# Fitting a minibinder to the sheet and loop of a P-II protein

A serine in a loop of nitrogen regulatory protein P-II, from Clostridia, offered a polar foothold beside a largely hydrophobic sheet. A 68-residue minibinder lay across both surfaces. All structures and binding effects described here were computed, and none was measured.

Target sequence: MDMNLMLIIVQENDAESLASAFKRSQIQATRIDAKGLVSSRKLNVFLVGTERTDEVLQLVSSNCKERAMEIEDQEYNGHMFVDVQKTIVIGGATIFILGEARLMKVKGGCCGD

Starting binder sequence: MSASERLREYLEALARAVEQGDEAQAIRQMKKLIQFALSEFFGDPFEVEIDPDSPTAEDILEALRAIA

Co-folded model of the target and the binder:
Amino acid sequence: MDMNLMLIIVQENDAESLASAFKRSQIQATRIDAKGLVSSRKLNVFLVGTERTDEVLQLVSSNCKERAMEIEDQEYNGHMFVDVQKTIVIGGATIFILGEARLMKVKGGCCGD
Amino acid sequence: MSASERLREYLEALARAVEQGDEAQAIRQMKKLIQFALSEFFGDPFEVEIDPDSPTAEDILEALRAIA
Repeated sequence: MDMNLMLIIVQENDAESLASAFKRSQIQATRIDAKGLVSSRKLNVFLVGTERTDEVLQLVSSNCKERAMEIEDQEYNGHMFVDVQKTIVIGGATIFILGEARLMKVKGGCCGD
Repeated sequence: MSASERLREYLEALARAVEQGDEAQAIRQMKKLIQFALSEFFGDPFEVEIDPDSPTAEDILEALRAIA
């Protein structure tokens, strides 16, 4: 059974859903905030060290899919702002599976693997 | 230096810090690793704030110790 260190990057919109899913499955995950210095994009990074890699991947897939979302917005029609409904695409996740984590489990071995 | 080689250096530095019990260095290396990974994938420099005295830092250390 191999431990993997995973970095899971999601939009803020999905972070609470994913955190709740990890909690319900008793998967320890650490949530770290990240902000783009140029884009001001806000992302959440989940750090997960686990033997249950396939379960983590399924939870991410289930909670962080790209999907359409309807929102209400305002558009200027030349005279006044009017409420409109439009569809945007949200979600998605980027996952790094850091293979070096399996090497860190070898106690008593050479440093730096 | 290529992105793959740089990432490997961050991972090796992280592993060394965890094995040595150097908590401050482990947090610094984890921060650098995350910032590097985000900048390479998203093409934008990212800032990650991990206060070494925070509950977040302690959680990171617990996770790293669990896989070591």

Every swap was made in the binder, and each trial was compared with the current lead, the best design up to that point.

## The serine loop and the rim of the sheet

Trial 1 combined Asp44Glu with Asp59Arg and was expected to help. Binder Asp44 had hydrogen bonded to target Ser39 and the backbone of Val38 and Ser39. Glutamate kept those bonds and added one to the target's Leu37 backbone, plausibly through its longer reach. Binder Arg59 rested on target Thr30, as aspartate had. Neither swap was isolated, and both were carried forward.

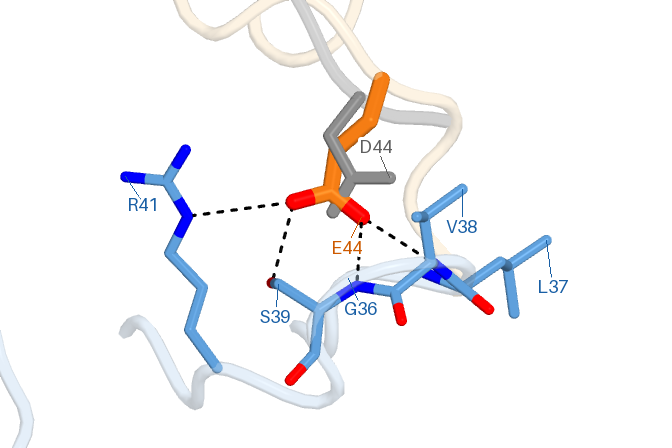
Asp44Glu, with the old side chain gray, the new one orange, and target residues including Leu37, Val38 and Ser39 blue. Each close-up shows one of several predicted models, with close polar atoms joined by dashes; some don't hold up in repeat predictions, and the text doesn't count them.

In trial 2, Phe41Trp and Pro45Asp were expected to make little difference. Binder Phe41 had only grazed target Phe96, whereas tryptophan reached Thr94, Leu103 and Lys105. Binder Asp45 preserved the backbone hydrogen bond to target Leu37. Lost packing along the target loop may have offset the gains, and the current lead stayed.

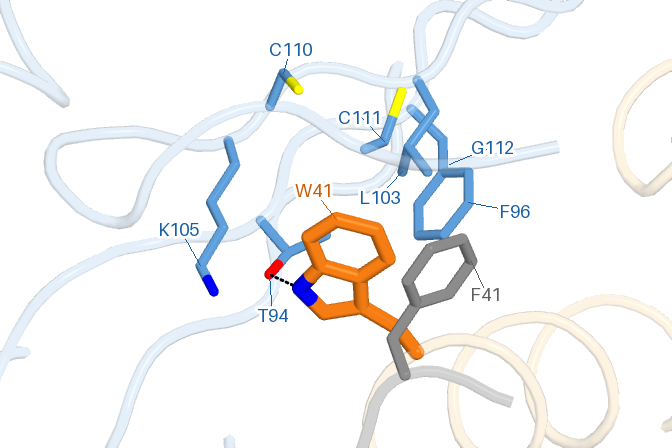
Phe41Trp near target Thr94, Phe96, Leu103 and Lys105.

Met1Phe and Ile60Tyr, in trial 3, were expected to hurt badly. Binder position 1 had no stable contact either way. Binder Ile60 had sat against target Ile32 and Leu47, but tyrosine kept only Leu47, and binder Ile67 lost target Leu5. The large ring probably fitted this aliphatic patch poorly.

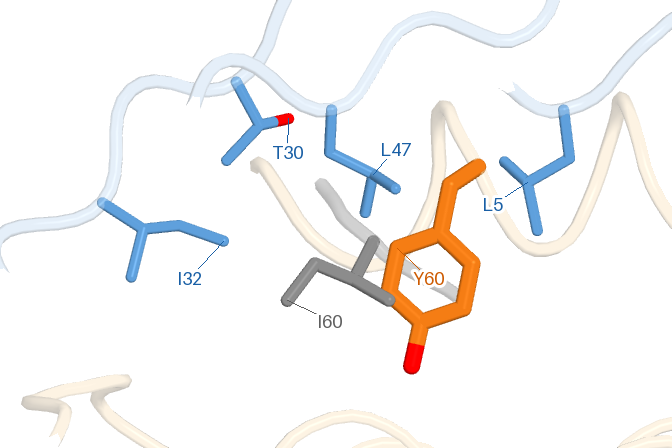
Ile60Tyr among target Leu5, Thr30, Ile32 and Leu47.

Trial 4 brought Met1Ile and Pro45Ser, which were expected to hurt. Binder position 1 remained off the interface, and Ser45 retained proline's contacts with target Leu37. However, binder Glu44 lost its bond to that leucine and its packing against target Val38. A more flexible binder loop could be responsible, though aspartate had been tolerated at 45, so losing proline was not a sufficient explanation.

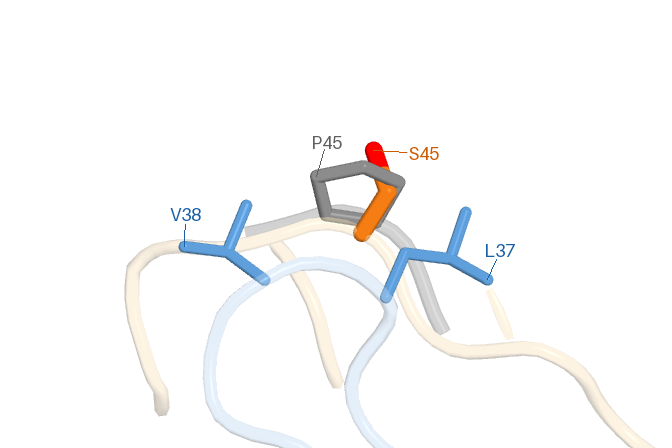
Pro45Ser beside target Leu37 and Val38.

## The hydrophobic face and the adjoining strand

No real change was expected from Glu5Met and Phe42Tyr in trial 5, and neither was kept. Binder position 5 made no lasting contact, while Tyr42 covered target Ile9 and Leu43 just as phenylalanine had. Either ring apparently served.

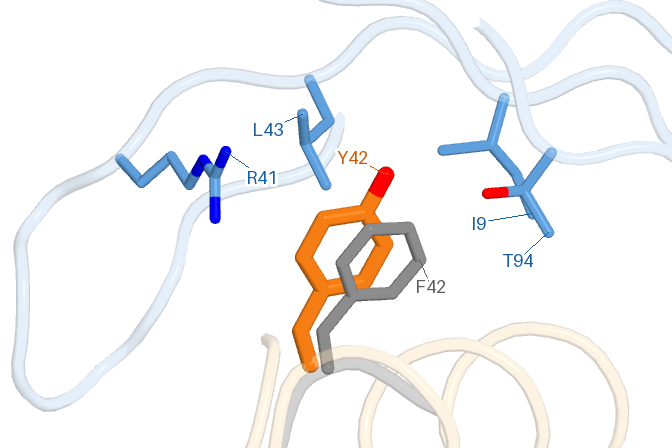
Phe42Tyr with target Ile9, Arg41, Leu43 and Thr94.

Trial 6, Ile34Tyr with Phe46Tyr, was expected to hurt severely. Binder Ile34 had nestled against target Leu7 and Val45, and binder Phe46 against target Ala34, Lys35, Gly36, Arg41 and Leu43. The variant could not be placed reliably, so its contacts were unknown. Crowding by a bulky ring at 34 was one possible cause.

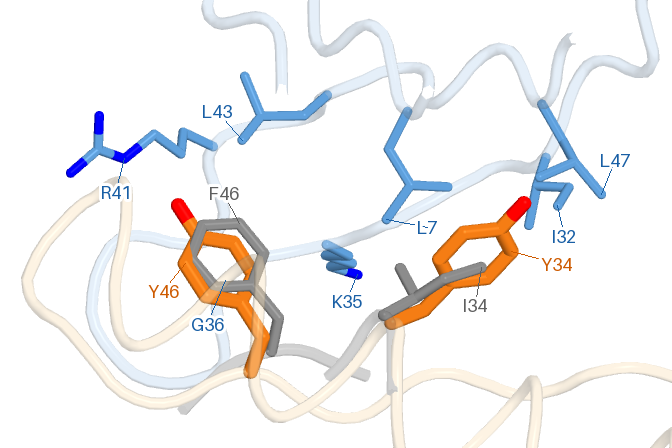
Phe46Tyr and Ile34Tyr laid onto the earlier design's pose, near target Leu7, Ile32, Lys35 and Leu43.

Trial 7 paired Phe46Tyr with Ala63Val, and this was expected to help. Binder Tyr46 kept all of phenylalanine's partners except target Arg41. Binder Ala63 had scarcely reached target Leu47, while valine packed against it, perhaps filling a small gap. Both swaps entered the current lead. Tyrosine's acceptance at 46 also pointed to Ile34Tyr as the likelier problem in trial 6.

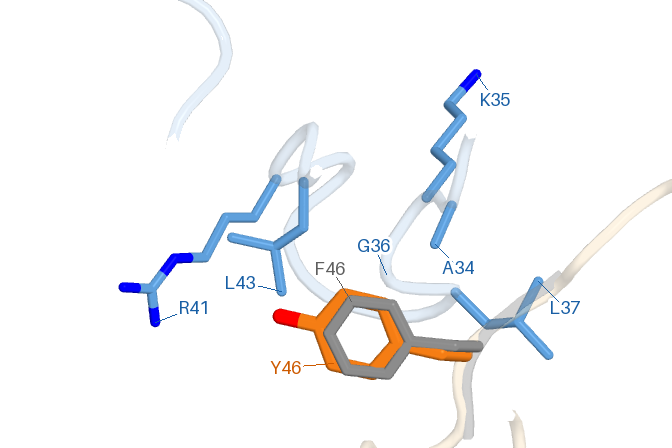
Phe46Tyr alongside target Ala34, Lys35, Gly36 and Leu43.

Glu19Arg and Leu38Arg were expected to hurt greatly in trial 8. Binder Glu19 had no steady partner, but Leu38 had lain against target Ile9 and Val45. No trustworthy arrangement of the complex emerged. A likely cause was the cost of burying arginine's charge among hydrocarbon side chains.

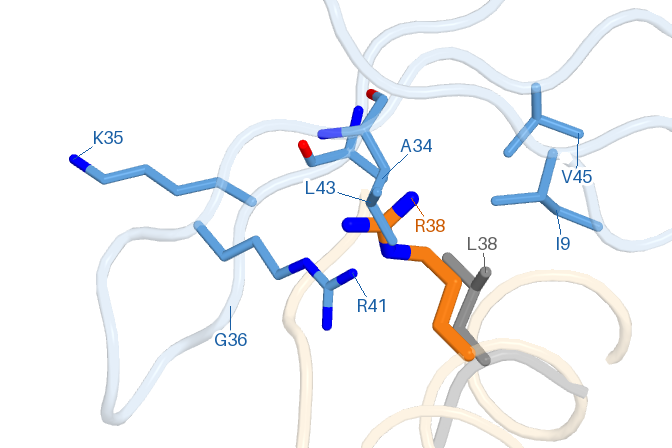
Leu38Arg superimposed on the earlier design's pose, near target Ile9, Leu43 and Val45.

Trial 9 tried Pro45Trp with Ala66Tyr, which were expected to leave binding much the same. Binder Trp45 held the bond to target Leu37, a backbone interaction that needs no particular side chain. Binder Tyr66 leaned on target Met3, which alanine had only brushed. The added bulk brought no clear benefit and was not adopted.

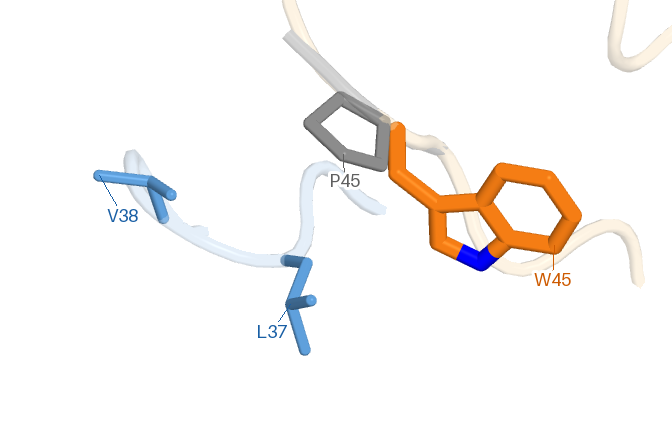
Pro45Trp next to target Leu37 and Val38.

In trial 10, Ile34Val plus Phe42Ala was expected to hurt. Binder Val34 still met target Leu7 and Val45, but alanine at 42 gave up the ring's contacts with target Ile9, Arg41, Leu43 and Thr94. Binder Leu38 and Phe41 took over part of that surface, apparently too little. The missing ring seemed the main cost, although the smaller valine may have contributed.

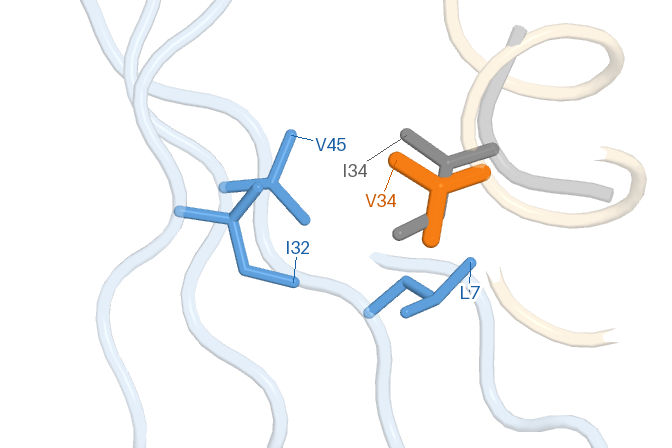
Ile34Val facing target Leu7, Ile32 and Val45.

## The binder's third helix and the loop edge

Glu12Tyr and Ile60Met made up trial 11 and were expected to hurt. Binder position 12 had no persistent contact before or after, and Met60 touched the same target residues as isoleucine, Ile32 and Leu47. The contacts did not explain the result, though flexible methionine may have fitted less snugly than a branched side chain.

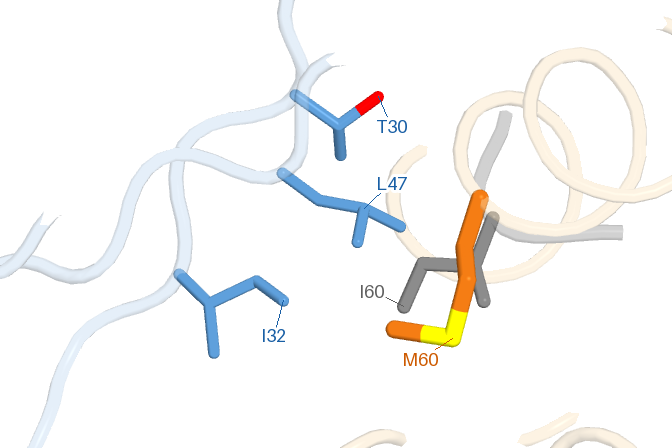
Ile60Met near target Thr30, Ile32 and Leu47.

Trial 12 introduced Glu47Asp and Ile67Val, a pair expected to help. Binder Asp47 kept the backbone hydrogen bond to target Lys35 but no longer touched Leu37. Binder Val67 retained target Met3 and Leu5 and added Gly49, while binder Met30 gained target Leu7. Shorter side chains may have let the binder settle better, and both joined the current lead.

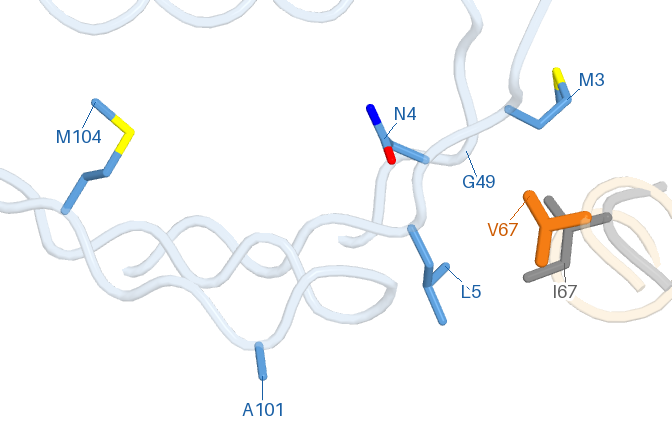
Ile67Val among target Met3, Leu5 and Gly49.

Together, Glu44Met and Arg59Asp in trial 13 were expected to hurt a great deal. Methionine, lacking a carboxylate, lost all of binder Glu44's contacts with the target loop. Binder Asp59 gained a hydrogen bond to target Thr30, but the binder shifted and its Ile34 left target Leu7 and Val45. This suggested that Glu44 anchored the pose, though the swap at 59 could have shared the blame.

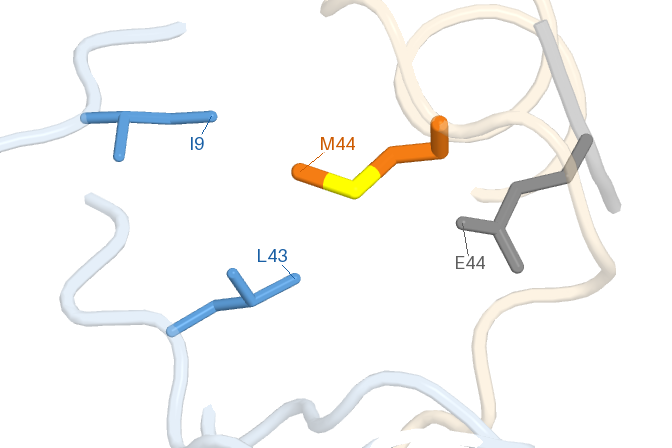
Glu44Met, with the old binder laid onto the new pose and target Ile9 and Leu43 drawn.

Trial 14, Arg59His with Ile60Met, was expected to hurt. Binder His59 added packing with target Gln28 and a hydrogen bond to Thr30. Meanwhile, binder Met60 lost target Ile32, and binder Val67 lost target Gly49. As in trials 3 and 11, replacing Ile60 accompanied a setback, suggesting that its shape mattered.

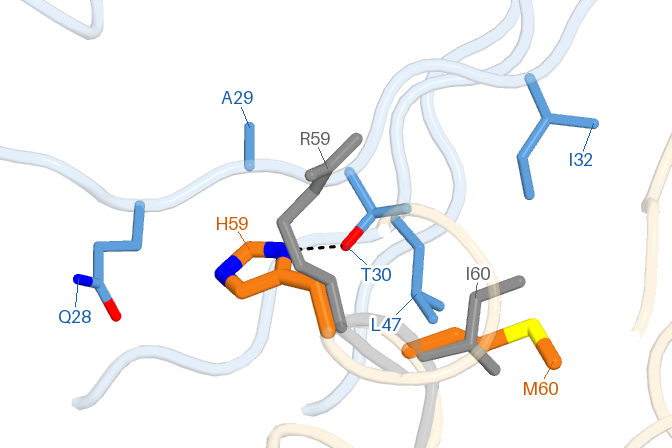
Ile60Met and Arg59His beside target Gln28, Thr30, Ile32 and Leu47.

## The binder's aromatic cluster

For trial 15, Phe42Tyr and Asp51Lys were expected neither to help nor to hurt. Binder Tyr42 kept target Ile9, Leu43 and Thr94 and added a hydrogen bond to that threonine, while binder position 51 stayed unengaged. The bond may only have repaid the cost of taking a hydroxyl out of water. The current lead stood.

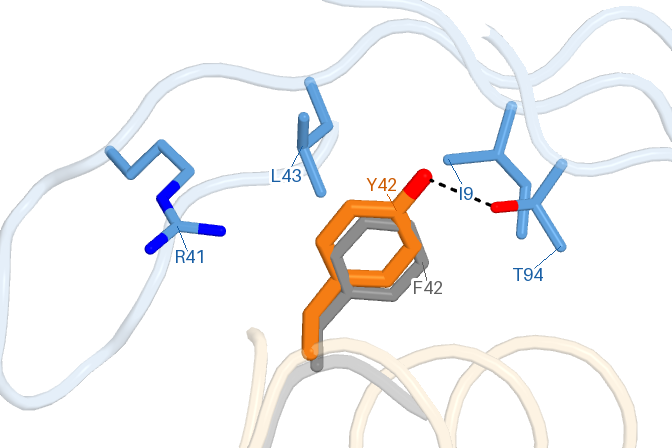
Phe42Tyr near target Ile9, Leu43 and Thr94.

Phe41Val and Tyr46Phe, in trial 16, were expected to have little effect and were not kept. Binder Val41 held target Phe96 and traded Leu103 for Thr94. Binder Phe46 matched tyrosine's contacts, hinting that the hydroxyl was dispensable, though the paired swap left this uncertain.

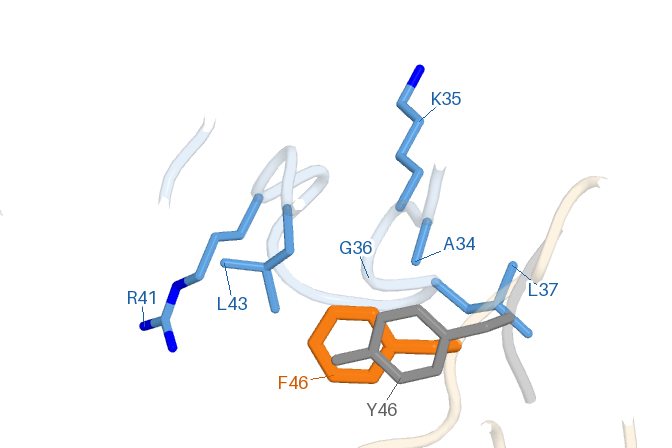
Tyr46Phe alongside target Ala34, Lys35, Gly36 and Leu43.

## The whole interface

The best design came from trial 12 and was predicted to bind far better than the start. It carried Asp44Glu, Phe46Tyr, Glu47Asp, Asp59Arg, Ala63Val and Ile67Val.

Final binder sequence: MSASERLREYLEALARAVEQGDEAQAIRQMKKLIQFALSEFFGEPYDVEIDPDSPTAERILEVLRAVA

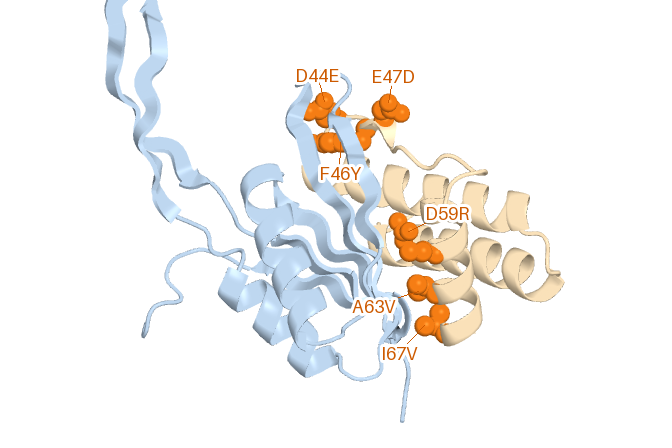
The final complex, with the target pale blue, the binder pale orange, and side chains that differ from the start as orange spheres.

The predictions favored branched hydrophobic side chains across the target's sheet: binder Ile34 on Leu7 and Val45, binder Leu38 on Ile9 and Val45, and binder Ile60 on Ile32 and Leu47, supported by valines at 63 and 67. Either phenylalanine or tyrosine suited binder positions 42 and 46, around target Leu43. At the target's Ser39 loop they favored glutamate at binder position 44, with neighboring backbone bonds from 45 and 47. Binder position 41 accepted both large and small hydrophobic residues.

Since swaps came in pairs, individual effects remained inferences. With that caveat, the predictions argued against a bulky ring at binder position 34, a charge at 38, removing the ring at 42, a nonpolar residue at 44, and tyrosine or methionine at 60.